# Side-chain choices in a minibinder against a Deinococcus sensory transduction regulator

The target is a sensory transduction regulator from Deinococcus, possibly a single domain of it.

Target sequence: MRRPHAPARAQPGDPLGAALEAQGFTVQDEPGLGRRFAFEGGTYYLVSAEGDETFYHLLYPNFWELESDEEYVRALYACDAVNREAKLVKLHTAENDVWAGVESLHETPAAFAAQVPRYLSYLQESVRAFRDVMLAAAEDLAEAGA

The site is helical and has two parts. One runs from D69 to R84, with Y72, V73, L76 and Y77 set among charged residues. The other includes A137, D140, L141, A144 and G145. A 65-residue minibinder meets this surface with two helices.

Starting binder sequence: QEPPTETQVEFLRTALRFLEKSLAKAKSPEEREAAIEKWRKIFNFMGAFLNEEIYEEFERIRNAQ

All structures and binding effects described here are computed predictions, not laboratory measurements. Each variant is built on, and compared with, the best design so far, called the baseline. Mutations are always in the binder, and residues numbered above 65 belong to the target.

## I42L

The binder's I42, on helix 2, rests against the target's E70 and L141. With leucine in its place, predicted affinity rises sharply, and this variant becomes the baseline.

L42 keeps E70 and trades L141 for V73 and R74. The two side chains are the same size, so the likely reason is shape: leucine branches one carbon farther from the backbone, which may let it settle against V73.

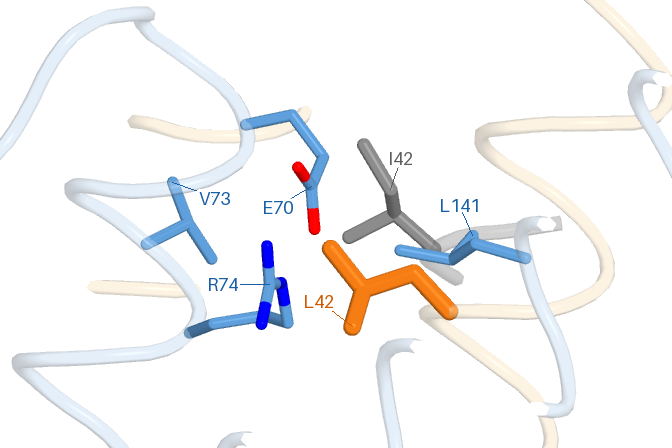
I42L, with the old side chain in gray, the new one in orange, and target residues E70, V73, R74 and L141 in blue. Throughout, dashed lines are the polar contacts of just the one model drawn; the description keeps to bonds found in a majority of the models.

## K41N and F45V

Also on helix 2, K41 touches the target's A144, while F45 spreads across Y77, A136, A137 and D140. Mutating them to asparagine and valine is predicted to destabilize the complex severely.

N41 only grazes the target, and V45 reaches D140 and L141 but not Y77, A136 or A137. Losing the ring's broad coverage is a plausible cause, though the two mutations are not separated here.

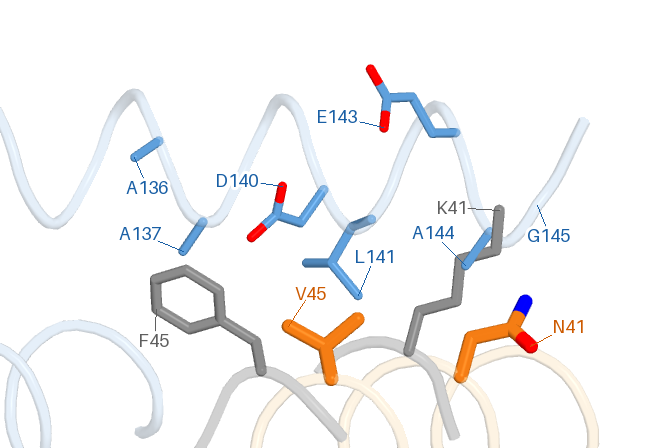
F45V and K41N beside target residues including A137, D140, L141 and A144.

## F11Y and W39Y

F11, on helix 1, lies against the target's L76 and Y77, and W39, on helix 2, covers D69, E70 and V73. When both become tyrosine, computed binding goes down steeply.

The binder cannot be placed reliably, so there are no contacts to explain the loss. Keeping both positions aromatic is evidently not enough.

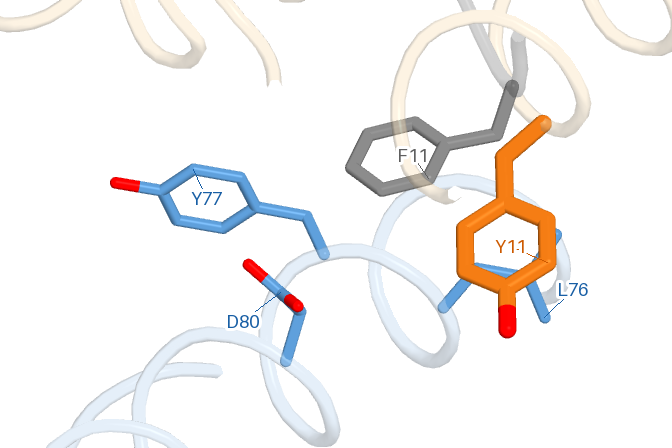
F11Y with the target's L76, Y77 and D80.

## Q8L

On helix 1, Q8 forms a hydrogen bond with the target's D80. Leucine here is predicted to diminish binding greatly.

L8 finds no lasting contact, and the binder shifts, taking F11 off Y77 and M46 off V73. Glutamine's longer, polar side chain probably suits this edge of the site better than a branched hydrocarbon does.

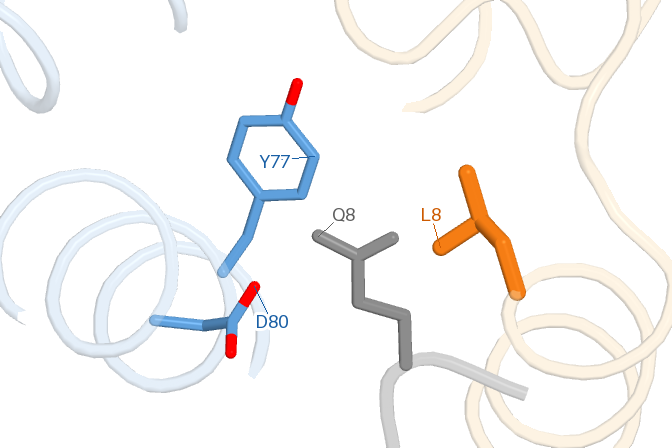
Q8L near the target's Y77 and D80.

## F18A and E37P

F18, on helix 1, sits against the target's D69, Y72 and V73, whereas E37, on helix 2, has no consistent partner on the target. With alanine at 18 and proline at 37, predicted affinity falls a long way.

A18 merely brushes D69 and V73, the binder moves, and its K21 loses a salt bridge to D69. Removing the ring presumably costs packing, but proline may also distort helix 2.

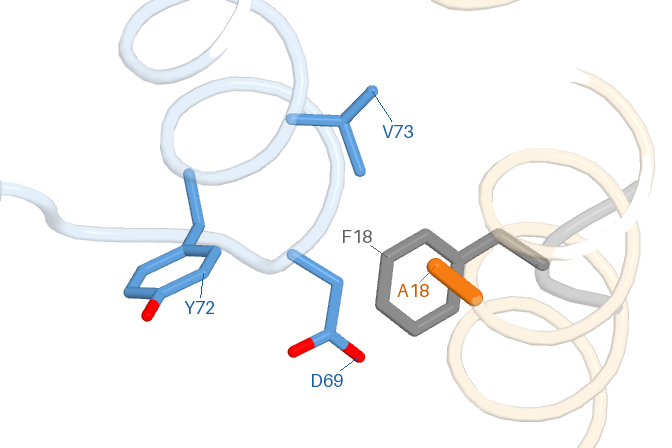
F18A opposite the target's D69, Y72 and V73.

## F11I and F45H

This variant replaces two phenylalanines: F11, on the target's L76 and Y77, and F45, on Y77, A136, A137 and D140. The pair is predicted to stabilize the complex, and both mutations join I42L in the baseline.

I11 keeps L76 and Y77, while H45 lies on A137, D140 and L141. Q8 exchanges its D80 hydrogen bond for packing against Y77, so that bond looks dispensable. A polar ring may be a better neighbor for the acidic D140, but either mutation could account for the gain.

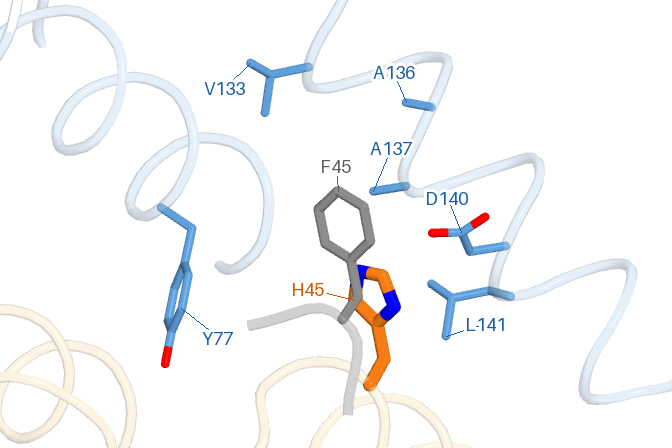
F45H among target residues including Y77, A137, D140 and L141.

## F18N

Here F18 alone is changed, swapping the ring that covers the target's D69, Y72 and V73 for a small amide. Computed binding goes down heavily.

N18 retains only D69, and the return of the hydrogen bond between Q8 and D80 does not compensate. This suggests that position 18 needs a large nonpolar face to bury Y72 and V73.

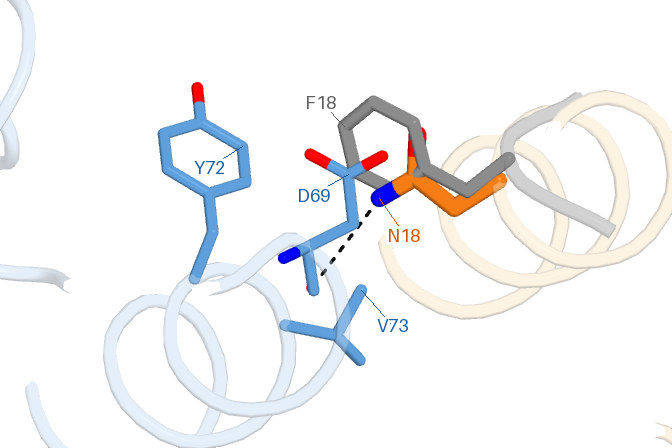
F18N with target residues D69, Y72 and V73.

## W39F

W39 spans the target's D69, E70 and V73. Trimming it to phenylalanine is predicted to destabilize the complex substantially.

F39 holds no stable contact with the target, and I11 loses Y77. A single ring seems too short to cross the gap that tryptophan's fused rings fill.

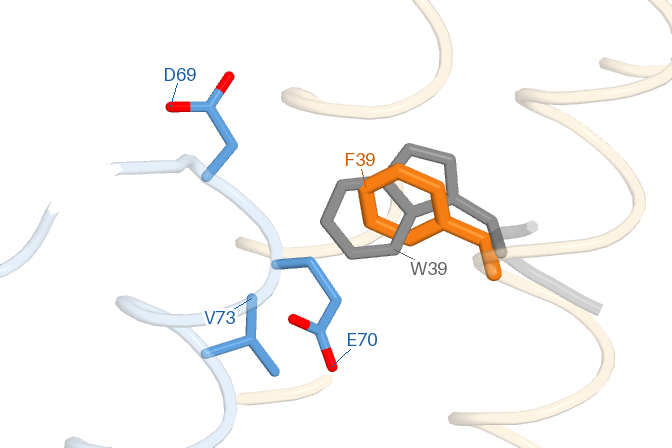
W39F beside the target's D69, E70 and V73.

## L12M

L12, on helix 1, touches the target's Y77. Methionine at this position is predicted to boost binding, and it is carried into the baseline.

M12 itself has no persistent target contact, but two hydrogen bonds appear elsewhere: one from H45 to D140, and a backbone bond between the binder's M46 and Y77. The benefit looks indirect, perhaps because a flexible, unbranched side chain gives Y77 room to settle against helix 2.

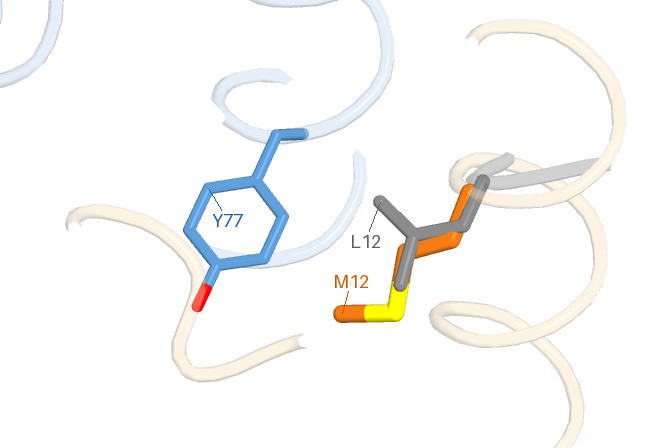
L12M and the target's Y77.

## I11F and F18I

I11 now touches only the target's L76, while F18 still covers D69, Y72 and V73. When the two exchange residue types, predicted affinity falls sharply.

F11 meets V73 and L76, but I18 misses Y72. The binder also shifts, separating A15 from V73 and breaking the K21 salt bridge. A ring at 11 apparently cannot make up for one lost at 18, although each mutation's share is unknown.

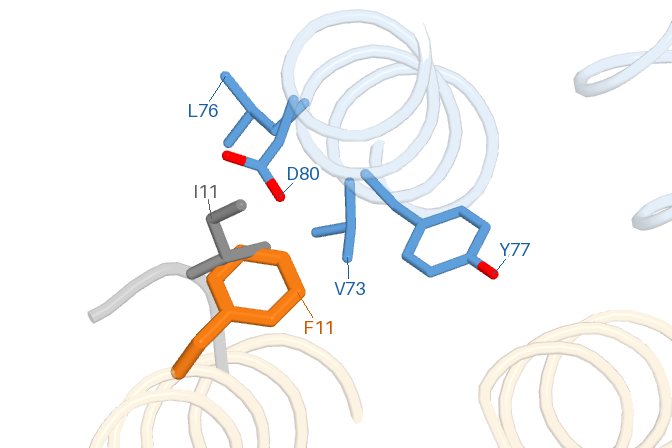
I11F with the target's V73, L76, Y77 and D80.

## F18I and K21H

F18 lies over the target's D69, Y72 and V73, and one helical turn away K21 pairs with D69. Substituting isoleucine and histidine is predicted to diminish binding by a wide margin.

I18 touches only D69, H21 has no regular target contact, and H45 loses its hydrogen bond. Histidine is shorter than lysine and mostly neutral, so lost charge pairing may add to the lost packing.

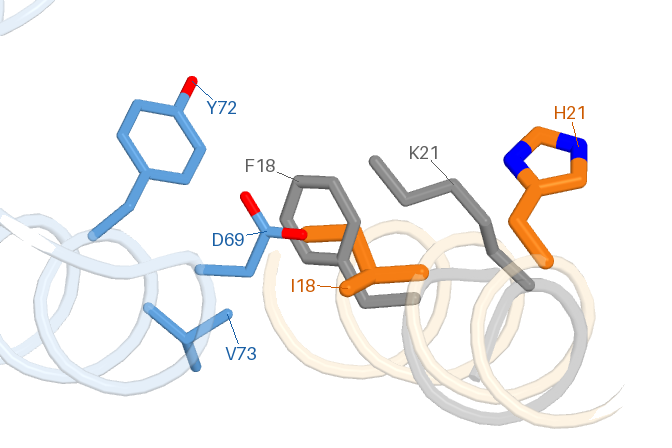
F18I and K21H facing the target's D69, Y72 and V73.

## W39H

This mutation puts histidine in place of the tryptophan lying across the target's D69, E70 and V73. Computed binding goes far down.

The modelled placement is too uncertain for contacts to be read. As with phenylalanine, the smaller ring probably lacks the necessary reach, and keeping a ring NH does not rescue it.

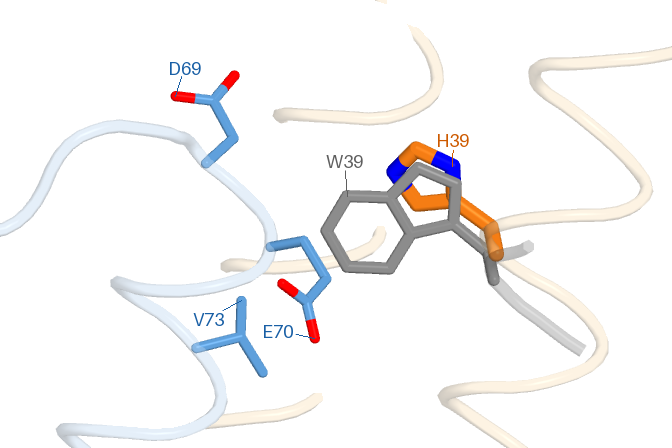
W39H with target residues D69, E70 and V73.

## L42V

L42 sits against the target's E70, V73 and R74. With valine there, predicted affinity falls, so leucine stays.

V42 contacts E70 and L141, just as the original isoleucine does. Both residues branch at the beta carbon and both miss V73 and R74, which supports the idea that leucine's shape is what matters.

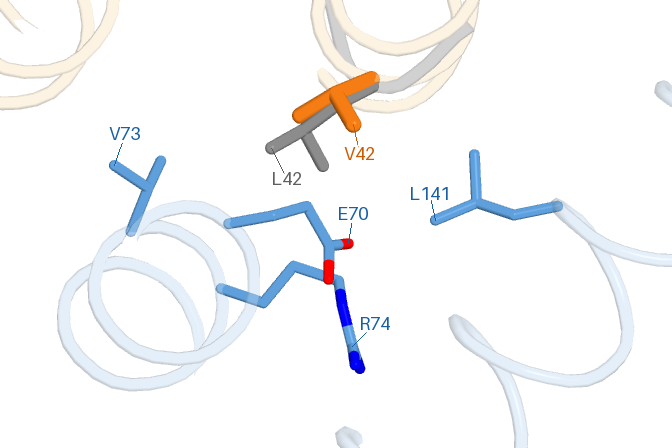
L42V amid the target's E70, V73, R74 and L141.

## K41A

K41 lies along the target's A144 and G145, near the end of that chain. Cutting it back to alanine leaves computed binding essentially unchanged, and the baseline keeps lysine.

A41 only skims L141 and A144, while L42 trades E70 for L141. The lysine's contacts seem to contribute little, which hints that F45V is the costlier half of the earlier pairing with K41N.

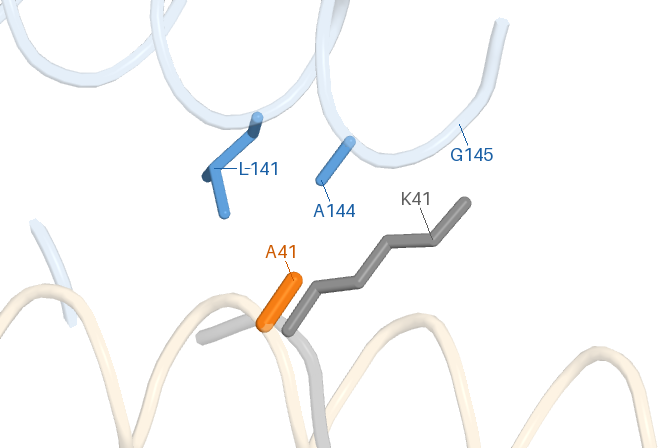
K41A near the target's L141, A144 and G145.

## Q8S and I11L

In the baseline, Q8 leans on the target's Y77 and I11 on L76. Serine and leucine at these positions are predicted to destabilize the complex strongly.

S8 loses steady contact with the target. L11 touches both L76 and Y77, but the backbone hydrogen bond between M46 and Y77 disappears. Serine may be too short, leucine may disturb Y77, or both.

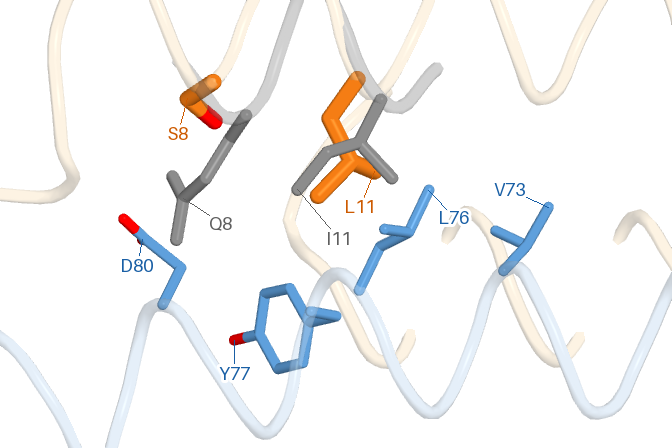
I11L and Q8S with the target's V73, L76, Y77 and D80.

## I11M

I11, resting on the target's L76, is now mutated alone, to methionine. Predicted affinity falls steeply.

M11 reaches L76, Y77 and D80, yet L42 loses E70 and the backbone bond between M46 and Y77 again goes. The longer side chain may gain its contacts at the expense of how helix 2 sits.

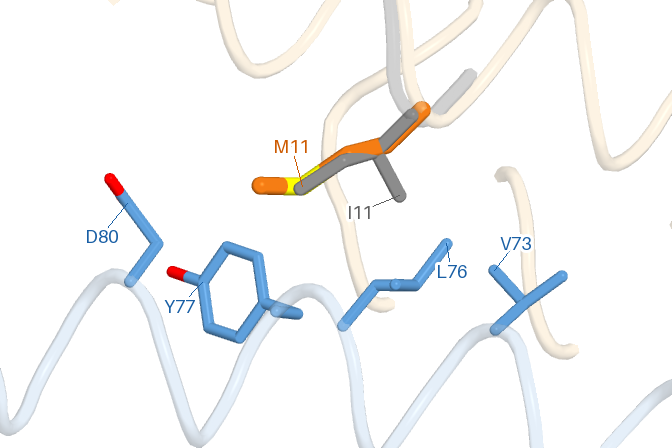
I11M alongside target residues V73, L76, Y77 and D80.

## F11I, L12M, I42L and F45H together

The best design of the series carries these four mutations. Its predicted binding is far stronger than that of the starting design, and its interface is modelled with confidence.

Final binder sequence: QEPPTETQVEIMRTALRFLEKSLAKAKSPEEREAAIEKWRKLFNHMGAFLNEEIYEEFERIRNAQ

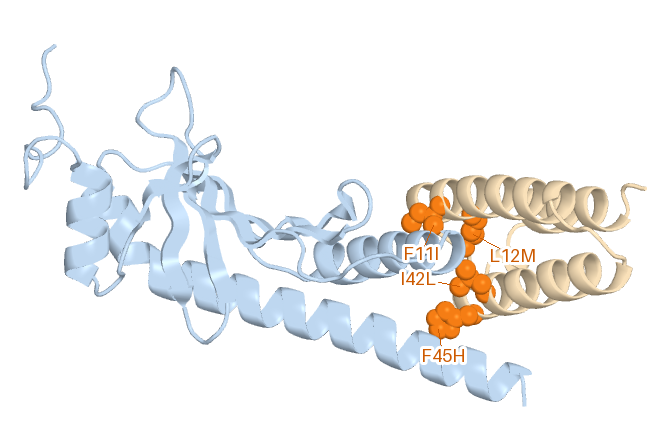
The whole final complex, with the target in pale blue, the binder in pale orange, and side chains that differ from the start as orange spheres.

The predictions favor a binder that surrounds the target's V73 with well-fitted nonpolar side chains. Phenylalanine at 18 also reaches Y72, tryptophan at 39 extends over D69 and E70, and leucine at 42 reaches R74. The binder's A15 and M46 complete this cluster, though neither is varied.

Around that core, they favor glutamine at 8 beside Y77, isoleucine at 11 against L76, and methionine at 12. The target's aspartates find polar partners, with histidine at 45 on D140 and lysine at 21 on D69, although the evidence for both comes from paired mutations. Position 41 tolerates alanine.

The predictions argue against smaller side chains at 18 or 39, beta branching at 42, leucine at 8 and methionine at 11. They also favor judging a mutation by the whole interface, since a side chain can gain contacts of its own while computed binding goes down.